Side-chain replacements in a nanobody against a bacterial nucleotidyltransferase domain

The target is a bacterial polymerase beta nucleotidyltransferase domain-containing protein.

Target sequence: MSEFLSTLPEEFQKDIYSAIEILKNAGCKEIFIFGSLVTGTYREDSDIDIAIKGCLPENYFALLGKLMTTLSRPVDLINLDREDPFSQYLEKEGDLYRVS

Starting nanobody, numbered sequentially along the chain: QVQLQESGGGLVQAGGSLRLSCAASGRTSSINIMGWYRQAPGKEREFVATIERDGRTYYADSVKGRFTISRDNAKNTVYLQMNSLKPEDTAVYYCAALEGTPLRAGYYRVRKMYWGQGTQVTVSS

The two are predicted to dock like this:
């Protein structure tokens, strides 16, 4: 796994690894984290911000439900395959860290 | 801050119908999406249906055509009409409320997810 992920507190690492497994098993091609975990501004109660590519859009609520019931903290799940202002911002600013 | 109360579960024979209700109370103004998930014994919780504040609905493939989700915004209540029930629909049904901001249809920035305590649905063959 990425050396960057090993610098995070163990609880974040466990949640990120669990999220990767869930999303890959569902067929997502690319998985990213962003936000405070990448910028280093996270706190103990921070959410995990996840962006994905190559996933079937009809699976979004199923994936969200599984992530929210499996991980120890809340998750933001953003599908980058859609062209909306937030997805475009994330891709243009380059704050995404690919974890799978 | 948000409490969810399910009702309407029970025992029904295959082919029968049930109507679940879930009333939300507390700070409900930020709840944009409500819905239902279910968990069968020994299985993981799975998505059933959601409805946005504007009435847009989403269903799992396994329930399309048999289940209908609706909401009464004045009562902060969501309903799940379950028809043509099968033994595989047996599960604890959980009401869910999602606090967040829609980014576009089918995508949401969810900040918090609230769960009810669940209501048992048992479908006998």
């Amino acid at each position: 796994m990425s050396e960057f992920l090993s610098t995070l507190p163990e609880e974040f690492q466990k949640d990120i690894y669990s999220a990767i497994e869930i999303l890959k098993n569902a067929g997502c091609k690319e998985i990213f984290i962003f936000g405070s975990l990448v910028t280093g501004t996270y706190r103990e109660d921070s959410d995990i911000d996840i962006a994905i590519k190559g996933c079937l859009p009809e699976n979004y609520f199923a994936l969200l439900g599984k992530l929210m019931t499996t991980l120890s903290r809340p998750v933001d799940l953003i599908n980058l395959d859609r062209e909306d202002p937030f997805s475009q911002y994330l891709e243009k600013e380059g704050d995404l860290y690919r974890v799978s | 801050q948000v409490q969810l109360q399910e009702s309407g579960g029970g025992l029904v024979q295959a082919g029968g119908s049930l109507r679940l209700s879930c009333a939300a109370s507390g700070r409900t103004s930020s709840i944009n999406i409500m819905g239902w998930y279910r968990q069968a014994p020994g299985k993981e919780r799975e998505f059933v249906a959601t409805i946005e504040r504007d009435g847009r609905t989403y269903y799992a493939d396994s329930v399309k055509g048999r289940f209908t989700i609706s909401r009464d915004n004045a009562k902060n209540t969501v309903y799940l009409q379950m028809n043509s029930l099968k033994p595989e629909d047996t599960a604890v049904y959980y009401c869910a409320a999602l606090e967040g901001t829609p980014l576009r249809a089918g995508y949401y920035r969810v900040r918090k997810m609230y769960w009810g305590q669940g209501t048992q649905v048992t479908v006998s063959s």

All structures and binding changes here come from a computational model, not from measurement.

1. What does L103->R do, putting a charge into the binder's CDR3? Prediction: the effect is neutral, and the starting design remains the reference, the best design so far. Neither version is placed reliably on the target, so there are no contacts to compare.

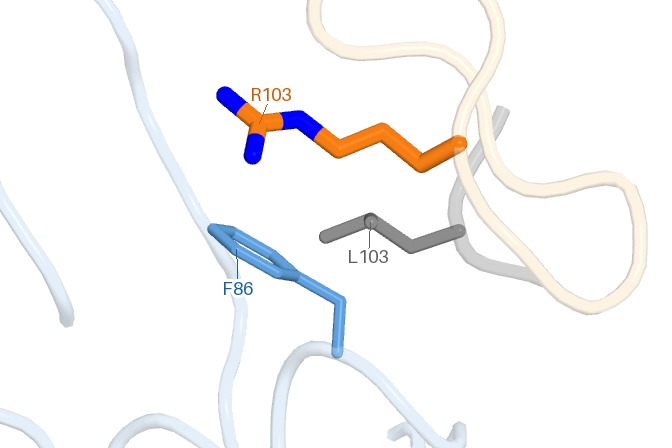
L103->R near target F86, with the old binder laid onto the new pose, the old side chain gray, the new one orange and the target blue. Here and below, any dashes link polar atoms that lie close in one sampled model; the text follows the consensus of the predictions, so the two can differ.

2. What if CDR3 trades a charge for a ring, with R111->Y? Prediction: the effect is negative. The binding pose is uncertain before and after, so contacts cannot say why.

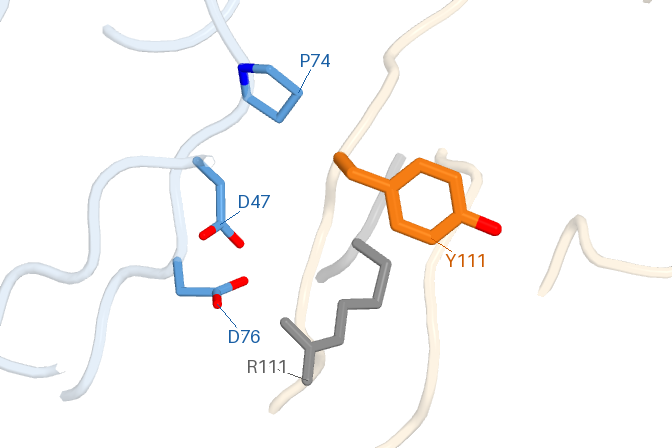
R111->Y with target D47, P74 and D76.

3. How does shortening a CDR1 side chain with I33->A fare? Prediction: the effect is positive, and this mutant becomes the reference. The binder now has a credible pose, although A33 makes no consistent contact with the target. Removing bulk may let the surrounding surface settle into place.

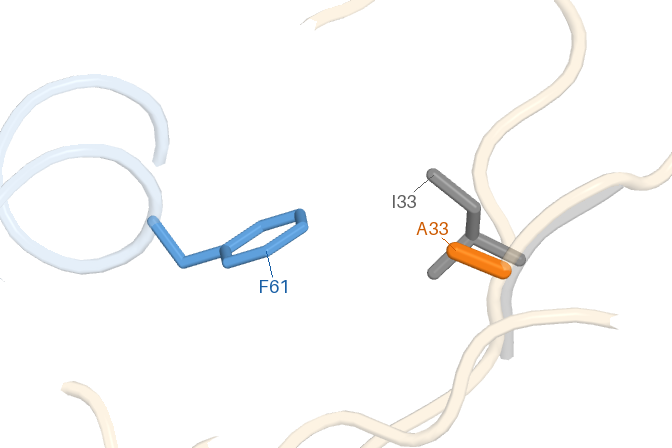
I33->A beside target F61.

4. What follows from R104->H in CDR3? Prediction: a large positive effect, and the replacement is carried forward. Arginine forms a salt bridge with target D84 and a hydrogen bond to the backbone of target N79, but also lies against the like-charged target R82. Histidine only grazes R82. Relief from repulsion or crowding plausibly outweighs the lost bonds.

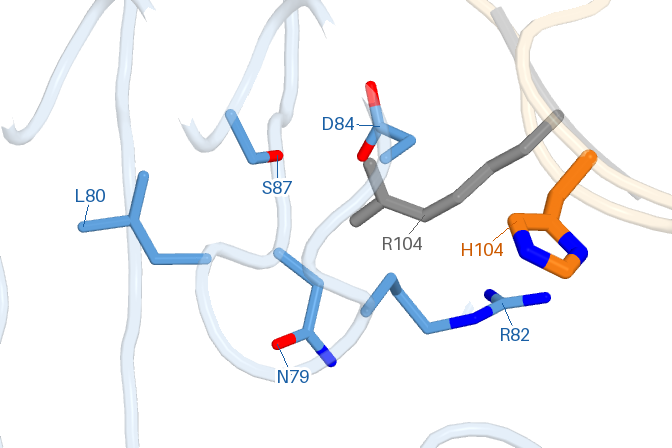
R104->H among target N79, R82 and D84.

5. Does it matter if Y108->N swaps a CDR3 ring for a small amide? Prediction: the effect is strongly negative. Tyrosine rests on target F61 while its backbone hydrogen-bonds to target Y60, and asparagine holds neither contact. The pose shifts, and binder V110 loses its backbone bond to target D76, suggesting that the ring anchors this stretch of the loop.

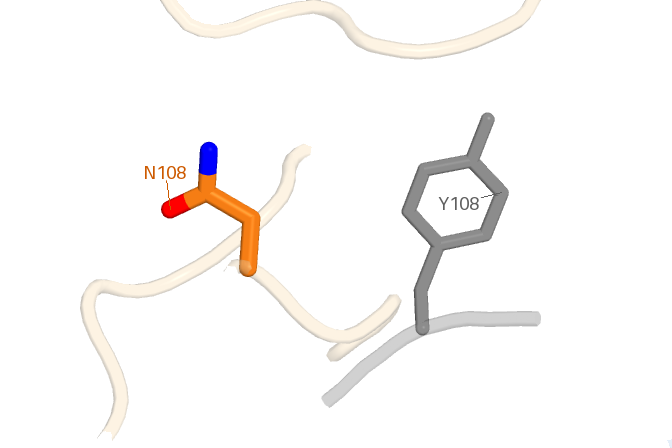
Y108->N, with the old binder laid onto the new pose.

6. What about the conservative pair Y58->F/L98->I, in CDR2 and CDR3? Prediction: together they have a negative effect. Either ring at 58 meets target F61, and isoleucine sits against target F61 and L64, which leucine only brushes. Binder R45, however, loses contact with target T69. These contacts give no clear explanation, and neither replacement can be blamed alone.

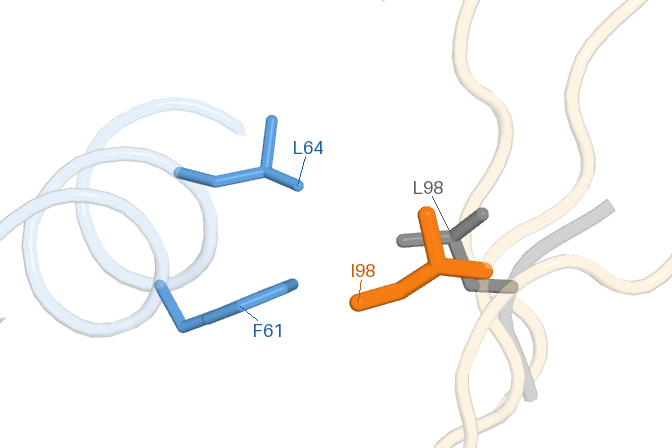
L98->I beside target F61 and L64.

7. How does CDR3 respond to A105->P/Y107->V? Prediction: the effect is positive, and both replacements join the reference. Proline gives up alanine's faint contact with target R82, while valine keeps R82 but drops tyrosine's contacts with target Y60 and N79. Elsewhere, binder A33 and E52 settle against target F61, and binder L98 against target L64. A stiffer, slimmer loop may seat the binder better, though the credit belongs to the pair.

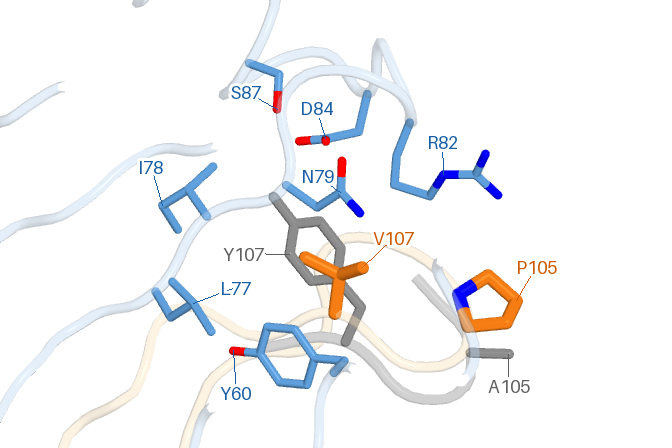
A105->P/Y107->V with target residues including Y60, N79 and R82.

8. What does H104->R do in this altered loop? Prediction: its effect is strongly negative. Where histidine simply rests against target R82, arginine bonds to that residue's backbone and restores the salt bridge with target D84. It also brings two positive charges together again, and the added bonds apparently do not cover the cost.

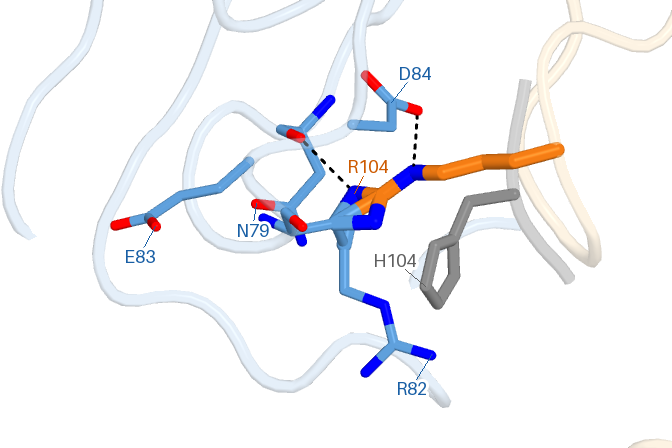
H104->R among target N79, R82, E83 and D84.

9. What happens when G106->N adds a side chain in CDR3? Prediction: a large negative effect. Glycine only skims target Y60 and F61, yet with asparagine the binder has no dependable pose. The position may lack room for a side chain, or need a backbone shape that glycine adopts most easily.

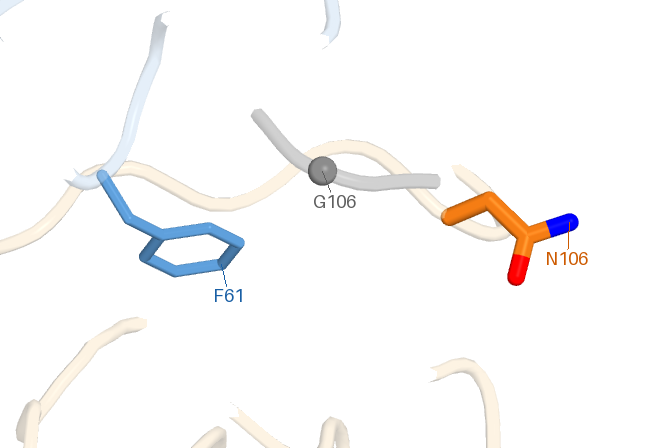
G106->N near target F61, with the mutant laid onto the reference pose.

10. How does a small hydroxyl side chain compare, with H104->S? Prediction: the effect is about neutral, and the reference keeps histidine. Serine also touches target R82, while binder P105 gains a backbone hydrogen bond to R82 and binder R109 leans on target D76. The histidine ring itself therefore seems dispensable.

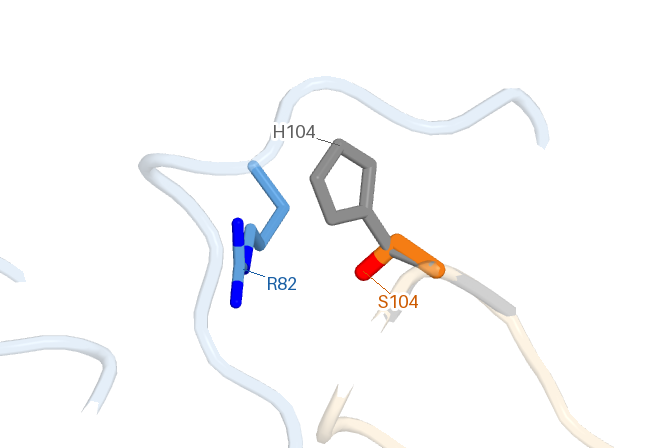
H104->S beside target R82.

11. What comes of placing a ring further along CDR3, with V110->Y? Prediction: the effect is negative. Valine fits against target L64 and D76, with a backbone hydrogen bond to D76. Tyrosine keeps L64 and reaches target F61 but loses D76, and binder Y108 lets go of target Y60 and F61. The new ring may be competing with Y108.

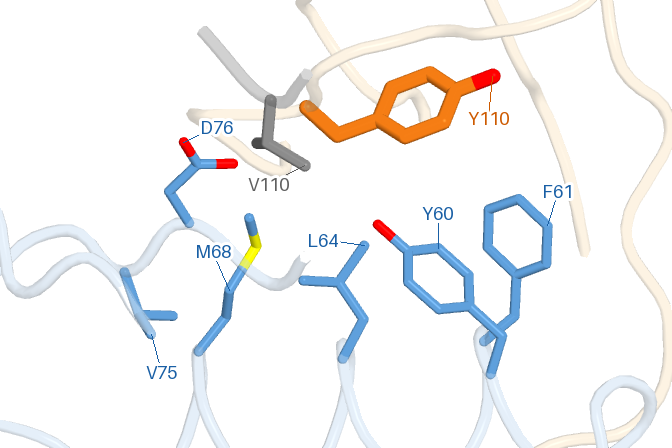
V110->Y with target F61, L64, D76 and their neighbors.

12. And V110->I, which adds just one carbon? Prediction: strongly negative. Isoleucine retains target L64 and the backbone bond to target D76, but its packing moves from D76 to target M68. So modest a rearrangement does not explain the size of the effect.

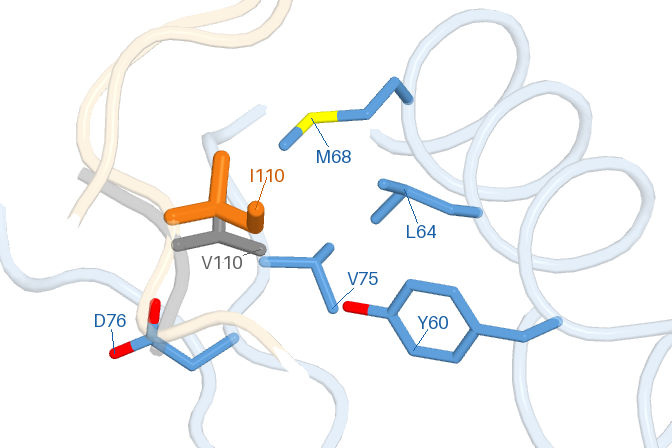
V110->I with target L64, M68, D76 and their neighbors.

13. How does a long, charged side chain fare in G106->R? Prediction: the effect is large and negative. Glycine's light touch on target Y60 and F61 gives way to an uncertain pose. Since uncharged asparagine does the same, losing glycine probably matters more than adding charge.

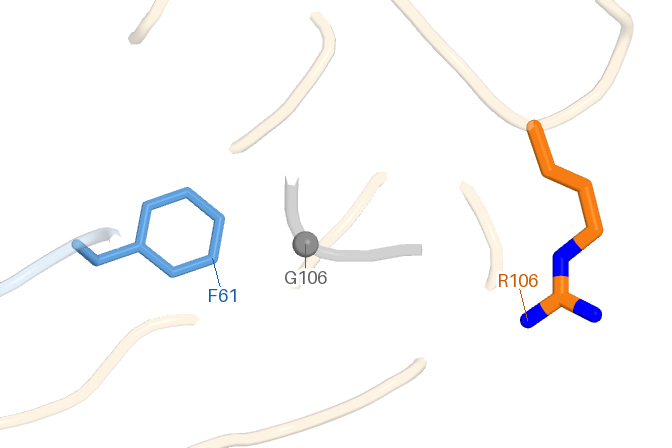
G106->R near target F61, with the mutant laid onto the reference pose.

14. What does a broader ring bring in H104->W? Prediction: a strongly negative effect. Tryptophan lies on target P85 and F86 instead of R82. Binder V107 also loses R82, A33 parts from target F61, and Y108 loses its bond to target Y60. Taken with arginine and serine, this suggests that position 104 suits compact side chains.

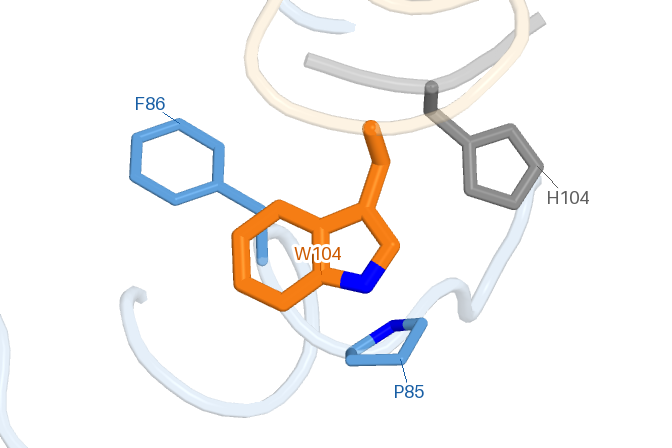
H104->W near target P85 and F86, with the old binder laid onto the new pose.

15. What if CDR3 gains an acid through L103->E? Prediction: the effect is sharply negative. Leucine lies against target F86, whereas glutamate finds no lasting partner. The pose shifts, taking binder H104 and V107 off target R82 and bringing the like-charged binder R56 near it. The hydrophobic contact probably helps hold the loop in position.

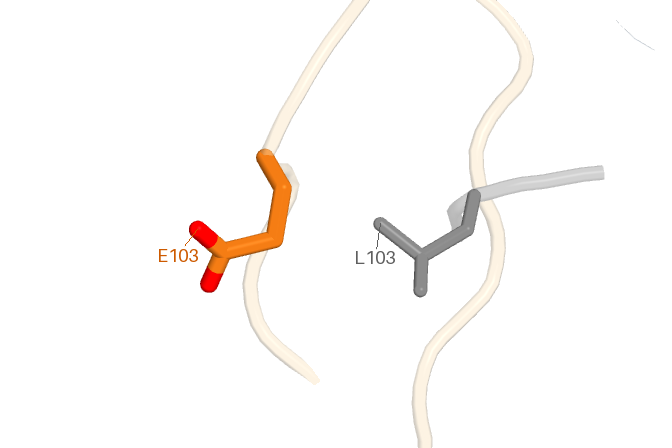
L103->E, with the old binder laid onto the new pose.

16. How does E52->Q/G106->Y, spanning CDR2 and CDR3, turn out? Prediction: strongly negative. In the reference, E52 rests on target F61 and G106 skims target Y60 and F61, but the mutant cannot be placed with confidence. The other glycine replacements make position 106 the likelier cause, although E52->Q is not tested alone.

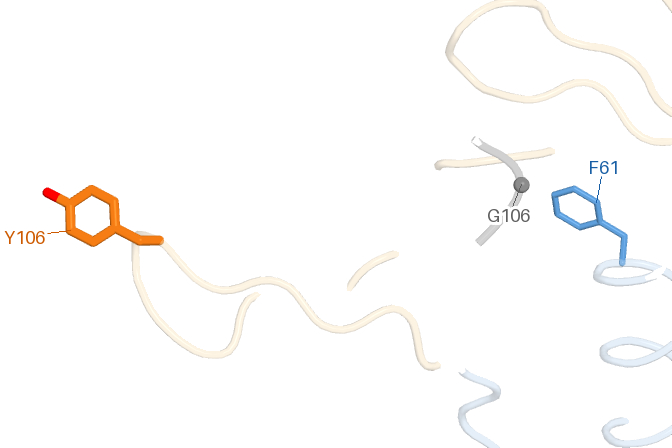
G106->Y near target F61, with the mutant laid onto the reference pose.

17. What of a shorter acid paired with a polar ring, E52->D/V110->H? Prediction: their joint effect is large and negative. Aspartate scarcely reaches target F61, which glutamate contacts fully. Histidine keeps target L64 and the backbone bond to target D76, and adds a hydrogen bond to target Y60. Yet the pose shifts, binder Y108 loses its own bond to Y60, and binder H104 and V107 leave target R82. The two contributions cannot be separated.

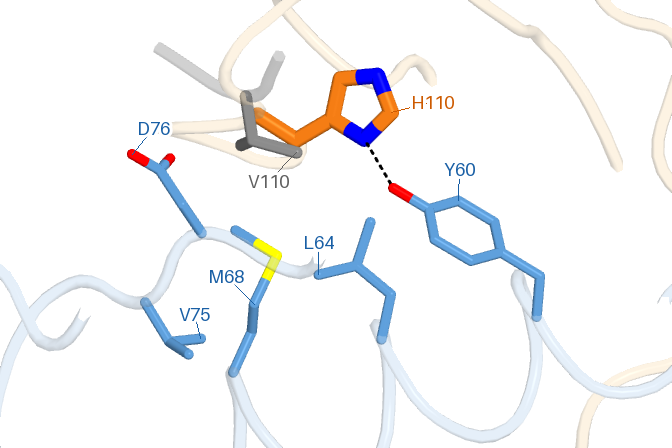
V110->H with target Y60, L64, D76 and their neighbors.

18. What results from exchanging one hydrophobic side chain for another in L103->F? Prediction: a large negative effect. Phenylalanine keeps target F86 and adds target Y89, but the pose moves. As with glutamate, binder H104 and V107 leave target R82, and binder Y108 loses its bond to target Y60. Shape appears to matter here as well as hydrophobicity.

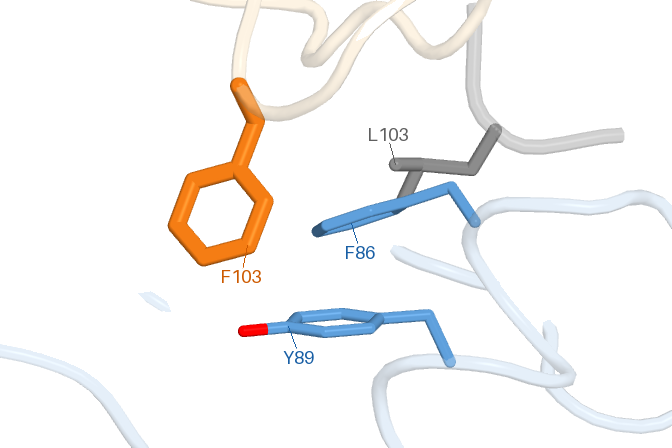
L103->F near target F86 and Y89, with the old binder laid onto the new pose.

The best design of the series is mutant 7, which carries I33->A/R104->H/A105->P/Y107->V. Relative to the start, the predicted effect is strongly positive, and the interface is modelled with confidence.

Final sequence: QVQLQESGGGLVQAGGSLRLSCAASGRTSSINAMGWYRQAPGKEREFVATIERDGRTYYADSVKGRFTISRDNAKNTVYLQMNSLKPEDTAVYYCAALEGTPLHPGVYRVRKMYWGQGTQVTVSS

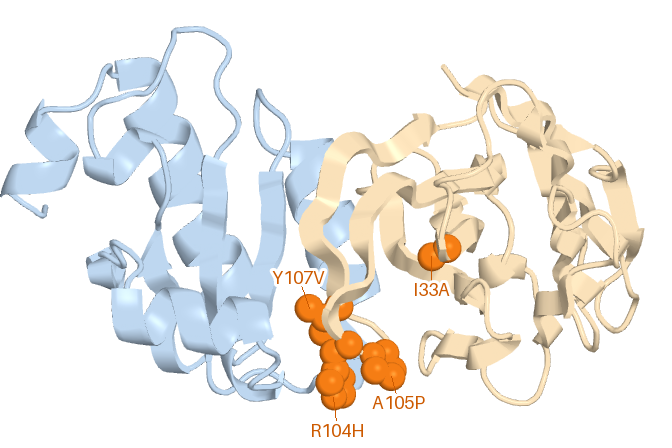
The final complex, with the target pale blue, the binder pale orange and side chains that differ from the start as orange spheres.

What, then, does this target want? The predictions favor a binder that surrounds the target's helical F61, here with A33, F47, T50, E52, Y58 and Y108, keeping 33 small and 108 aromatic. Binder L98, V110 and M113 cover target L64 with hydrophobic side chains. At target D76, on a strand, binder R109 supplies a salt bridge and V110 a backbone hydrogen bond, with valine preferred over the larger residues tried. The framework contributes too, including a salt bridge from E44 to target K66.

In the rest of CDR3, the predictions favor leucine at 103 against target F86, a compact histidine or serine at 104 beside target R82, glycine at 106, and the pair P105 and V107. They disfavor arginine or a bulky ring at 104, added side chains at 106, and new contacts that come at the expense of the loop's hold on target Y60 and R82.